Substitutions in a minibinder against a dirigent protein

The target is a dirigent protein from Ceratopteris richardii: MAAVLTRIDPSASMMILALVSGLLIHHASQNAVAVDSGSSCNSDSAKWPGPPPFRECRLQYYVQVVVGDVSLNQNLLPPLNQSYSGPFGHAELFAFNATEKPEQASTRIGFVRGFTIDSAYKASDIVDLIEVELISYDDGKYKGTIQIQGEIRAISPNEVAIVGGTGSFRGARGFGFIERVLFDGPYRRFHHDLHFIYN

The starting minibinder has 76 residues: MTDEQREKIEKTQAEANEYWQKVEENAADGKDPAKAEKYKQKAREKNAELADLIEQVIEENEVDEDLIEFVYGLIF

The two are predicted to dock like this:
Amino acid sequence: MAAVLTRIDPSASMMILALVSGLLIHHASQNAVAVDSGSSCNSDSAKWPGPPPFRECRLQYYVQVVVGDVSLNQNLLPPLNQSYSGPFGHAELFAFNATEKPEQASTRIGFVRGFTIDSAYKASDIVDLIEVELISYDDGKYKGTIQIQGEIRAISPNEVAIVGGTGSFRGARGFGFIERVLFDGPYRRFHHDLHFIYN
Amino acid sequence: MTDEQREKIEKTQAEANEYWQKVEENAADGKDPAKAEKYKQKAREKNAELADLIEQVIEENEVDEDLIEFVYGLIF
């Protein structure tokens, strides 16, 4: 009795799997055709191997900065000839830890790498930065990179554009706010408040 | 920039830091979210005051290497 139940024909199992595979292919084709505007998620990118797609509207975290540390190079490029402003062409390079909570020792959820170039083009302007960031994000559920860029002025908040991403963040678009929430000796902390827009 | 202007900027930064610390203390582990939001508003008011002070310093002083270095120190 038990031996008969364990002797299922492997050929029948293979045939069943082939039929199920055919149905799954048919369903995927129908879903891809039907999805345009209101539910036009990244169905093709969802077929690629990788972490689950991030489909939430908002993502917040904190960026921990230490002035004078190797994570911040404030002298990547000196100012150029001063055709527009004193700091024109000055560039900085950075690679900071990103944490889930404000505390520096809280759970690390990523790494913020990027640079700024000052392009203030009025003689009276001191700070008008183009900032470009590559945010490596991994909270155990979502994993990938988020790419932002925008104008940074001397005092926060500053709005930036979400211009793309990889992994969980493929096709990402939206906006974010960068706000300084600590200025204490060499220590700085920024809050990133990212808002994703899905079409 | 005058010593008085510098001192007022530094004091305003310290006050903002104190409010941001109170935000953190009240937001943790479901303590008092309403109080955390109230302190966040106060911290943002101090950040706005700091922005105004820096703009005033820029308007009232000769733009030179020392002022540029000072303002750059306030970005990060």
């Amino acid at each position: 009795m038990a031996a008969v139940l364990t002797r299922i024909d492997p050929s029948a199992s293979m045939m069943i799997l082939a039929l199920v595979s055919g149905l799954l292919i048919h369903h995927a084709s129908q879903n891809a055709v039907a999805v345009d505007s209101g539910s036009s998620c990244n169905s093709d990118s969802a077929k690629w191997p990788g972490p689950p797609p991030f489909r939430e509207c908002r993502l917040q975290y904190y960026v921990q900065v230490v002035v004078g540390d190797v994570s911040l190079n404030q002298n990547l490029l000196p100012p150029l000839n001063q055709s527009y402003s004193g700091p024109f062409g000055h560039a900085e390079l950075f690679a900071f830890n990103a944490t889930e909570k404000p505390e520096q020792a809280s759970t690390r959820i990523g790494f913020v790498r990027g640079f700024t170039i000052d392009s203030a083009y009025k003689a009276s302007d001191i700070v008008d930065l183009i900032e470009v960031e590559l945010i490596s994000y991994d909270d155990g559920k979502y994993k990938g990179t988020i790419q932002i860029q925008g104008e940074i002025r001397a005092i926060s908040p500053n709005e930036v554009a979400i211009v793309g991403g990889t992994g969980s963040f493929r096709g990402a678009r939206g906006f974010g706010f960068i706000e300084r929430v600590l200025f204490d000796g060499p220590y700085r902390r920024f809050h990133h408040d990212l808002h994703f827009i899905y079409n | 920039m005058t010593d008085e202007q510098r001192e007022k900027i530094e004091k305003t930064q310290a006050e903002a830091n104190e409010y941001w610390q109170k935000v953190e203390e009240n937001a943790a582990d479901g303590k008092d979210p309403a109080k955390a939001e109230k302190y966040k508003q106060k911290a943002r008011e101090k950040n706005a005051e700091l922005a105004d002070l820096i703009e005033q310093v820029i308007e009232e002083n000769e733009v030179d290497e020392d002022l540029i270095e000072f303002v750059y120190g306030l970005i990060f």

All structures and outcomes here are computed predictions, unconfirmed by experiment.

Trial 1 makes three binder substitutions: p.Asn17Ser, p.Trp20Phe and p.Tyr72Lys. Asn17 hydrogen-bonds to the target's Phe183 backbone, Trp20 rests on target Glu179 and Val181, and Tyr72 hydrogen-bonds to target Asp118 amid Pro87, His90, Ile126 and Val127. Predicted binding is stronger, making this the current lead. Ser17 keeps the hydrogen bond and Phe20 the packing. Lys72 hydrogen-bonds to His90 and forms a salt bridge with Asp118, a charge pairing that may contribute.

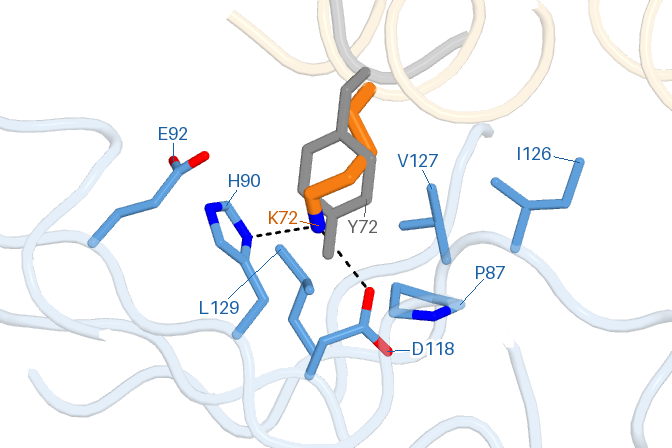
The p.Tyr72Lys site, old side chain gray and new orange, with target residues including His90 and Asp118 in blue. The close-ups each come from a single predicted structure, whose polar contacts are dashed; the text follows the consensus of the predictions, so the two can differ.

Trial 2 combines the reversals p.Ser17Asn and p.Phe20Trp with p.Val71Ile, whose valine touches target Ile126 and Val127. Predicted affinity decreases. Trp20 gains a hydrogen bond to the target backbone, but Ile71 makes no lasting contact and binder Leu67 leaves Ile126, suggesting a poorer fit.

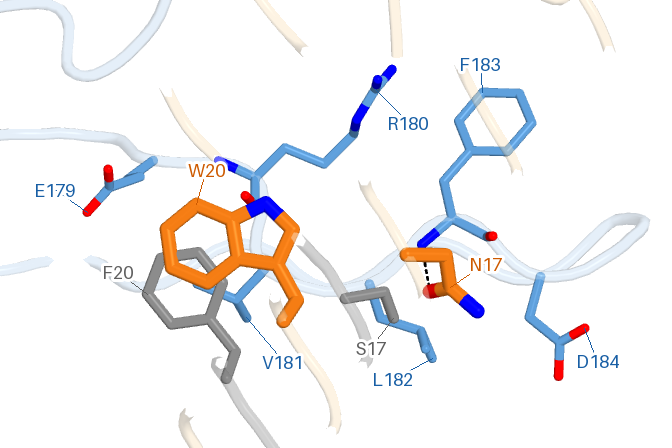
The p.Phe20Trp and p.Ser17Asn sites beside target residues Glu179 through Asp184.

Trial 3 brings p.Gln13Ile, p.Arg44Phe and p.Ile75Glu. Gln13 touches target Phe183, Arg44 forms a salt bridge with target Glu179, and Ile75 sits against target Val127 and Ala154. Predicted binding is far weaker, and no reliable binding arrangement emerges. Losing the bridge and placing a charge among nonpolar neighbors could both hurt.

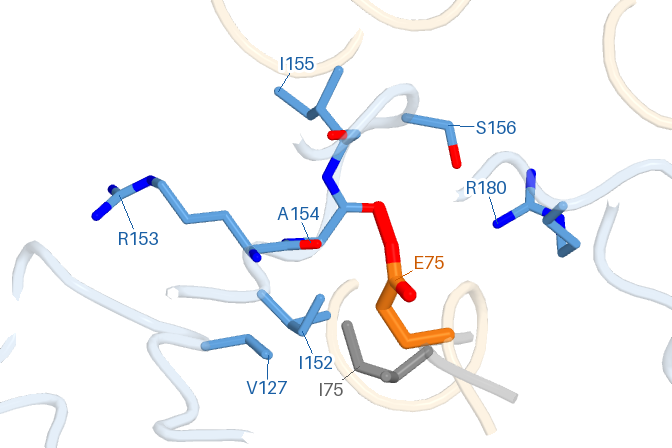
A view of p.Ile75Glu with target Val127, Ile152 and Ala154.

Trial 4 tests p.Ser17Asp, p.Phe20Trp and p.Lys72Glu, at residues facing target Phe183, Val181 and Asp118, respectively. The calculation strongly disfavors it. Trp20 still packs, but Asp17 loses the backbone hydrogen bond, and Glu72 puts a negative charge near Asp118, probably turning attraction into repulsion.

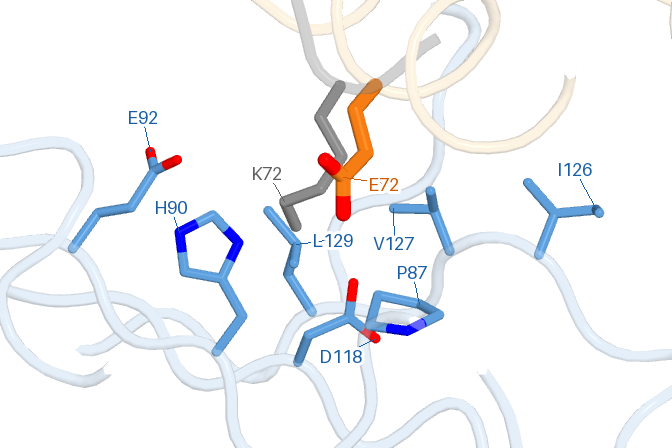
The p.Lys72Glu site with target His90, Glu92 and Asp118.

Trial 5 alters the second helix with p.Arg44Gln, p.Asn47Asp and p.Ile58Phe, whose original residues meet target Glu179, Ser156 and Ile126, respectively. Predicted affinity decreases sharply. The binder's placement is uncertain, so the cause is unclear, though neutral glutamine cannot preserve a salt bridge.

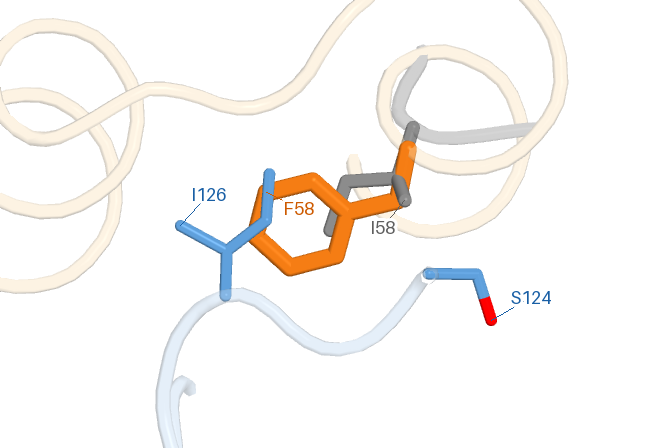
The p.Ile58Phe variant overlaid on the earlier pose, with target Ser124 and Ile126.

Trial 6 pairs p.Gln13Thr with p.Glu65Gly. Gln13 leans on target Phe183, while Glu65 has no stable target partner. Predicted binding is essentially unchanged, and the current lead stays. Thr13 still reaches Phe183, which may explain the tolerance.

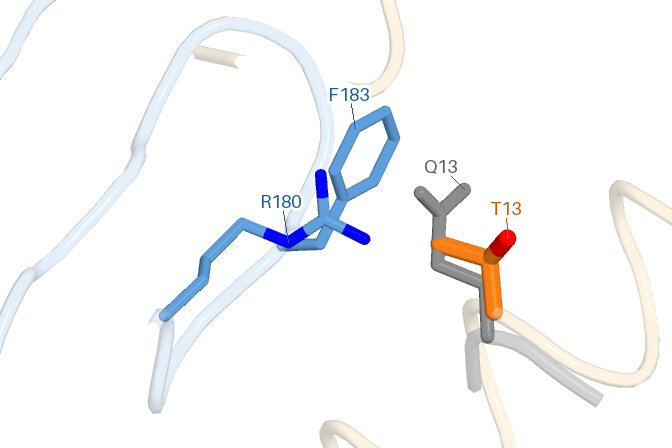
A view of p.Gln13Thr with target Arg180 and Phe183.

Trial 7 introduces p.Glu24Lys, p.Lys72Arg and p.Ile75Gln. Glu24 touches target Pro102, Lys72 engages target His90 and Asp118, and Ile75 meets target Val127 and Ala154. The combination is heavily disfavored by the calculation, with no dependable placement. Another polar replacement for Ile75 is a plausible cause, but the other substitutions may matter too.

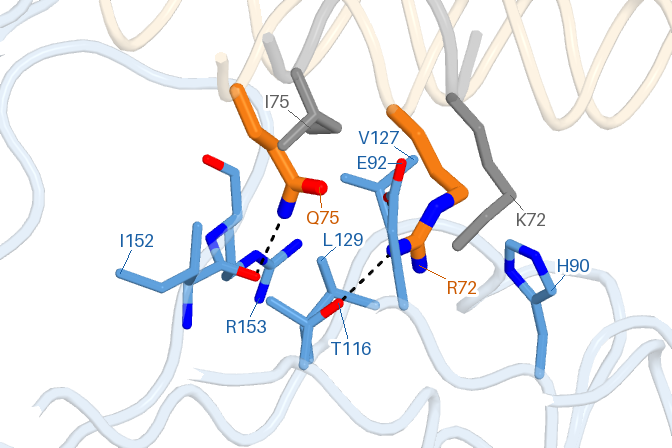
The p.Lys72Arg and p.Ile75Gln sites with target His90, Glu92, Val127 and Ile152.

Trial 8 makes p.Leu67Met and p.Lys72Gly, replacing a leucine on target Ile126 and the lysine paired with target Asp118. Predicted binding is much weaker. Met67 only grazes Ile126, and Gly72 just brushes target Gln74. Lost polar bonds may combine with glycine's tendency to loosen helices.

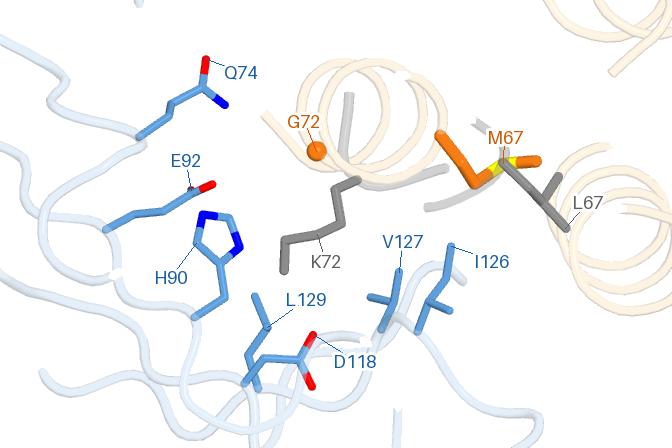
The p.Lys72Gly and p.Leu67Met sites with target Gln74, His90, Asp118 and Ile126.

In trial 9, p.Arg44His, p.Asn47Leu and p.Ile58Gln replace the partners of target Glu179, Ser156 and Ile126. A large decrease in predicted affinity follows. The binder shifts: His44 hydrogen-bonds to Ser156 and the target's Arg180 backbone, Leu47 scarcely reaches Arg180, and Gln58 stays on Ile126. The new bonds apparently cannot offset the lost salt bridge and rearranged packing.

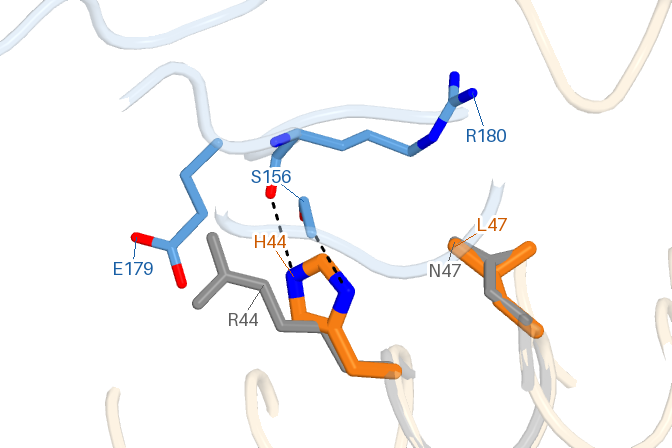
The p.Arg44His and p.Asn47Leu sites, old binder overlaid on the new pose, with target Ser156, Glu179 and Arg180.

Trial 10 applies p.Phe20Asp, p.Arg44Lys and p.Ile58Arg. Phe20 and Arg44 both contact target Glu179, and Ile58 lies against target Ile126. Predicted binding becomes far weaker, and the complex is too uncertain to assign contacts. Charging two hydrophobic positions is probably costly, especially with aspartate facing a glutamate.

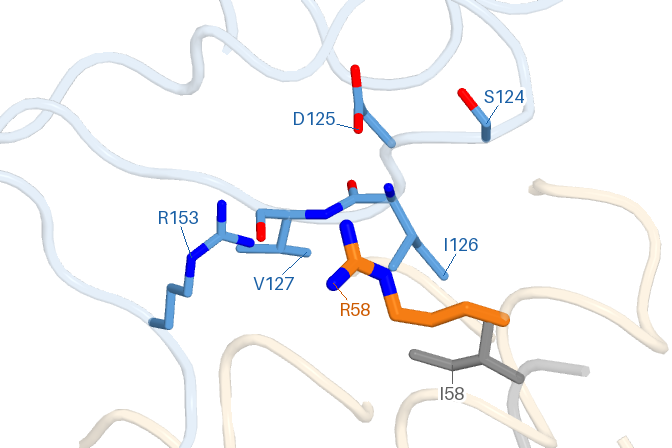
A view of p.Ile58Arg with target Asp125, Ile126 and Arg153.

Trial 11 tries p.Ala51Phe, p.Val63Glu and p.Ile68Trp. Ala51 touches target Ile155, Val63 touches target Ile126, and Ile68 spans target Gly86, Pro87 and Ile126. Predicted affinity decreases steeply, with no trustworthy arrangement. The large rings may crowd the interface, while glutamate is an unlikely partner for isoleucine.

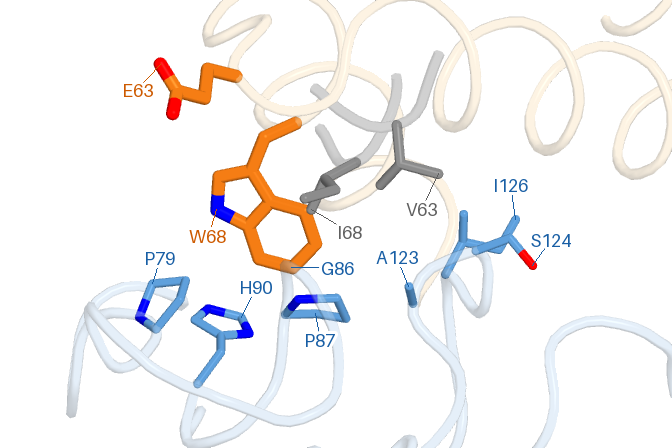
The p.Ile68Trp and p.Val63Glu sites with target Gly86, Pro87 and Ile126.

Trial 12 comprises p.Val23Ala, p.Glu45Ala and p.Gly73Ser. Val23 and Glu45 lack consistent target contacts, and Gly73 skims target Phe183 and Arg188. The variant is favored by the calculation and becomes the current lead. Contacts at these positions are unchanged and do not explain the gain, though all three replacements could stabilize the binder's helices.

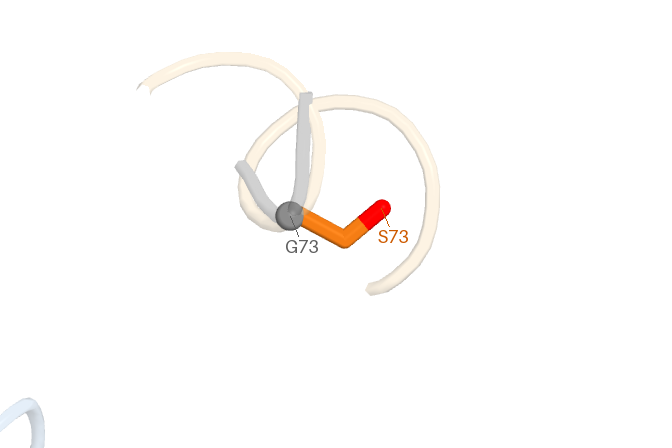
The p.Gly73Ser site, with no target residue near enough to draw.

Trial 13 makes p.Phe20Met, p.Gln21Leu and p.Lys72Met. Phe20 covers target Glu179 and Val181, Gln21 touches target Leu182, and Lys72 bonds to target His90, currently without its salt bridge. Predicted binding is much weaker. Met20 retains its partners, but Leu21 disengages and Met72 makes only glancing contacts, so losing the hydrogen bond may be part of the cost.

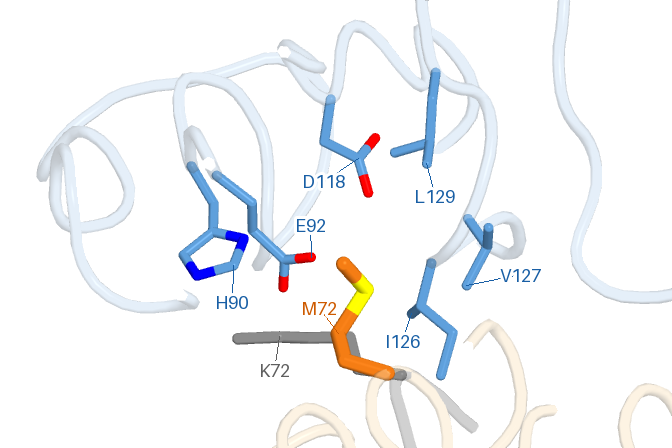
A view of p.Lys72Met with target His90, Glu92 and Asp118.

Trial 14 joins p.Gln13Thr to p.Ile68Thr. Gln13 now touches target Arg180 and Phe183, and Ile68 meets target Gly86, Pro87 and Ile126. Predicted affinity increases, and both substitutions enter the current lead. Thr13 keeps Phe183 and Thr68 keeps Pro87. The benefit may be indirect: binder Lys72 regains its bridge to target Asp118, and binder Leu74 settles against Phe183.

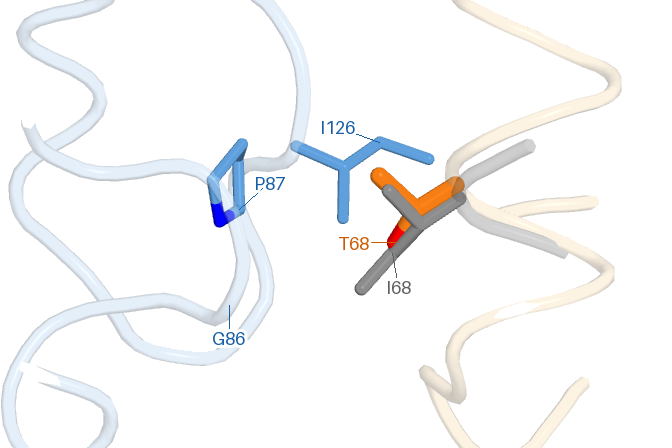
The p.Ile68Thr site with target Gly86, Pro87 and Ile126.

Trial 15 tests p.Ser17Trp, p.Val63Asn and p.Leu74Thr. Ser17 and Leu74 both touch target Phe183 and form hydrogen bonds across the interface, while Val63 rests on target Ile126. The calculation strongly disfavors this set and cannot place the binder reliably. Tryptophan may be too bulky, and the polar replacements may weaken hydrophobic packing.

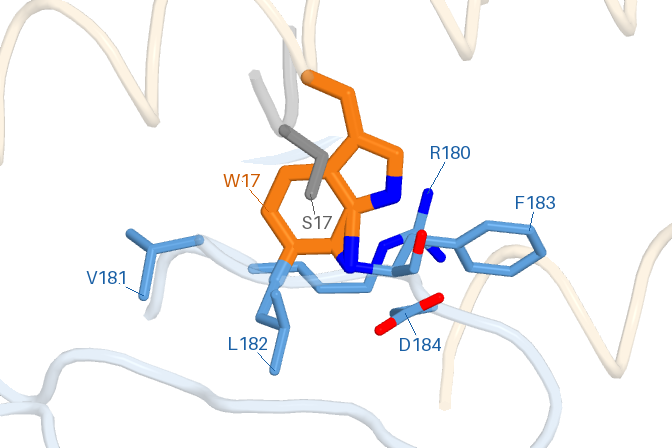
A view of p.Ser17Trp with target residues Arg180 through Asp184.

Trial 16 combines p.Arg44Asn and p.Ile75Glu. Arg44 pairs with target Glu179, and Ile75 contacts target Val127, Arg153 and Ala154. Predicted affinity decreases greatly, leaving the geometry unresolved. As in trial 3, the likely costs of removing a salt bridge and burying a charge cannot be separated.

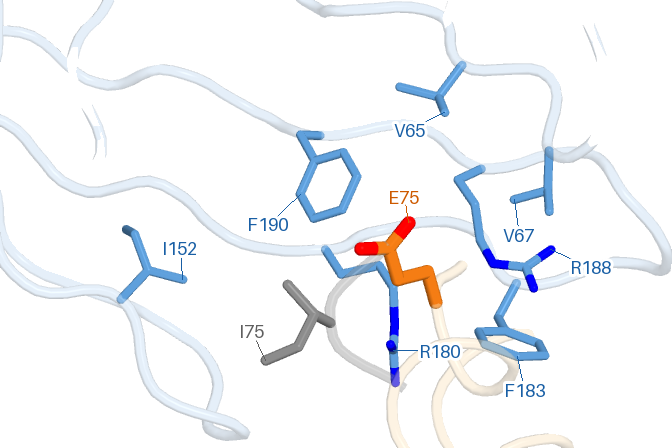
The p.Ile75Glu variant overlaid on the earlier pose, with target Ile152, Arg180 and Phe190.

Trial 17 applies p.Thr13Gln, p.Thr68Ile and p.Lys72Glu to the partners of target Phe183, Pro87 and Asp118. Predicted binding is weaker. Gln13 and Ile68 recover their broader contacts, and Glu72 hydrogen-bonds to target His90 but sits near the like charge of Asp118. Repulsion and the undoing of trial 14 could both contribute.

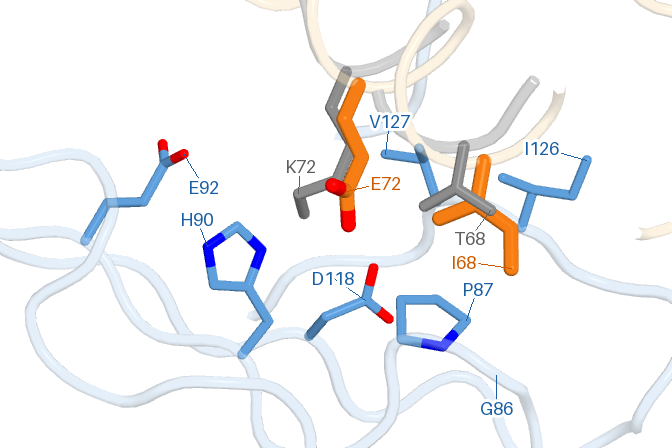
The p.Lys72Glu and p.Thr68Ile sites with target Pro87, His90 and Asp118.

The best design comes from trial 14, with a confidently modelled interface and far stronger predicted binding than the start. It carries p.Gln13Thr, p.Asn17Ser, p.Trp20Phe, p.Val23Ala, p.Glu45Ala, p.Ile68Thr, p.Tyr72Lys and p.Gly73Ser.

Its sequence is: MTDEQREKIEKTTAEASEYFQKAEENAADGKDPAKAEKYKQKARAKNAELADLIEQVIEENEVDEDLTEFVKSLIF

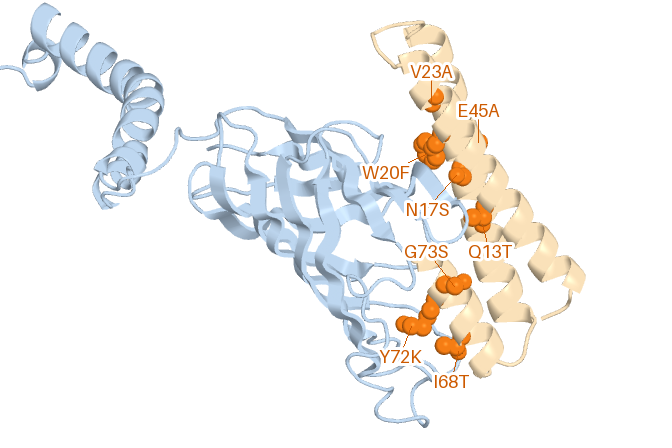
The final complex, target pale blue and binder pale orange, with substituted side chains as orange spheres.

Because every trial changes several residues, preferences at single positions are inferences. The predictions favor positive charges opposite two target acids: binder Lys72 at Asp118, where it also hydrogen-bonds to target His90, and binder Arg44 at Glu179. Along the target strand from Glu179 to Phe183, they favor a binder offering compact, polar Thr13 and Ser17, aromatic Phe20, hydrogen-bonding Gln21 and nonpolar Leu74.

Against the target loops bearing Ile126, Val127, Ala154 and Ile155, favored binders keep aliphatic Ala51, Ile54, Ile58, Val63, Leu67, Val71 and Ile75. Binder Thr68 suffices at target Pro87, and binder Phe76, never varied, nestles among target Phe94, Phe96 and Phe190. The predictions disfavor combinations that replace Lys72 or Arg44, put charged or polar side chains at binder positions 58, 63 or 75, or add large rings at 17, 51 or 68.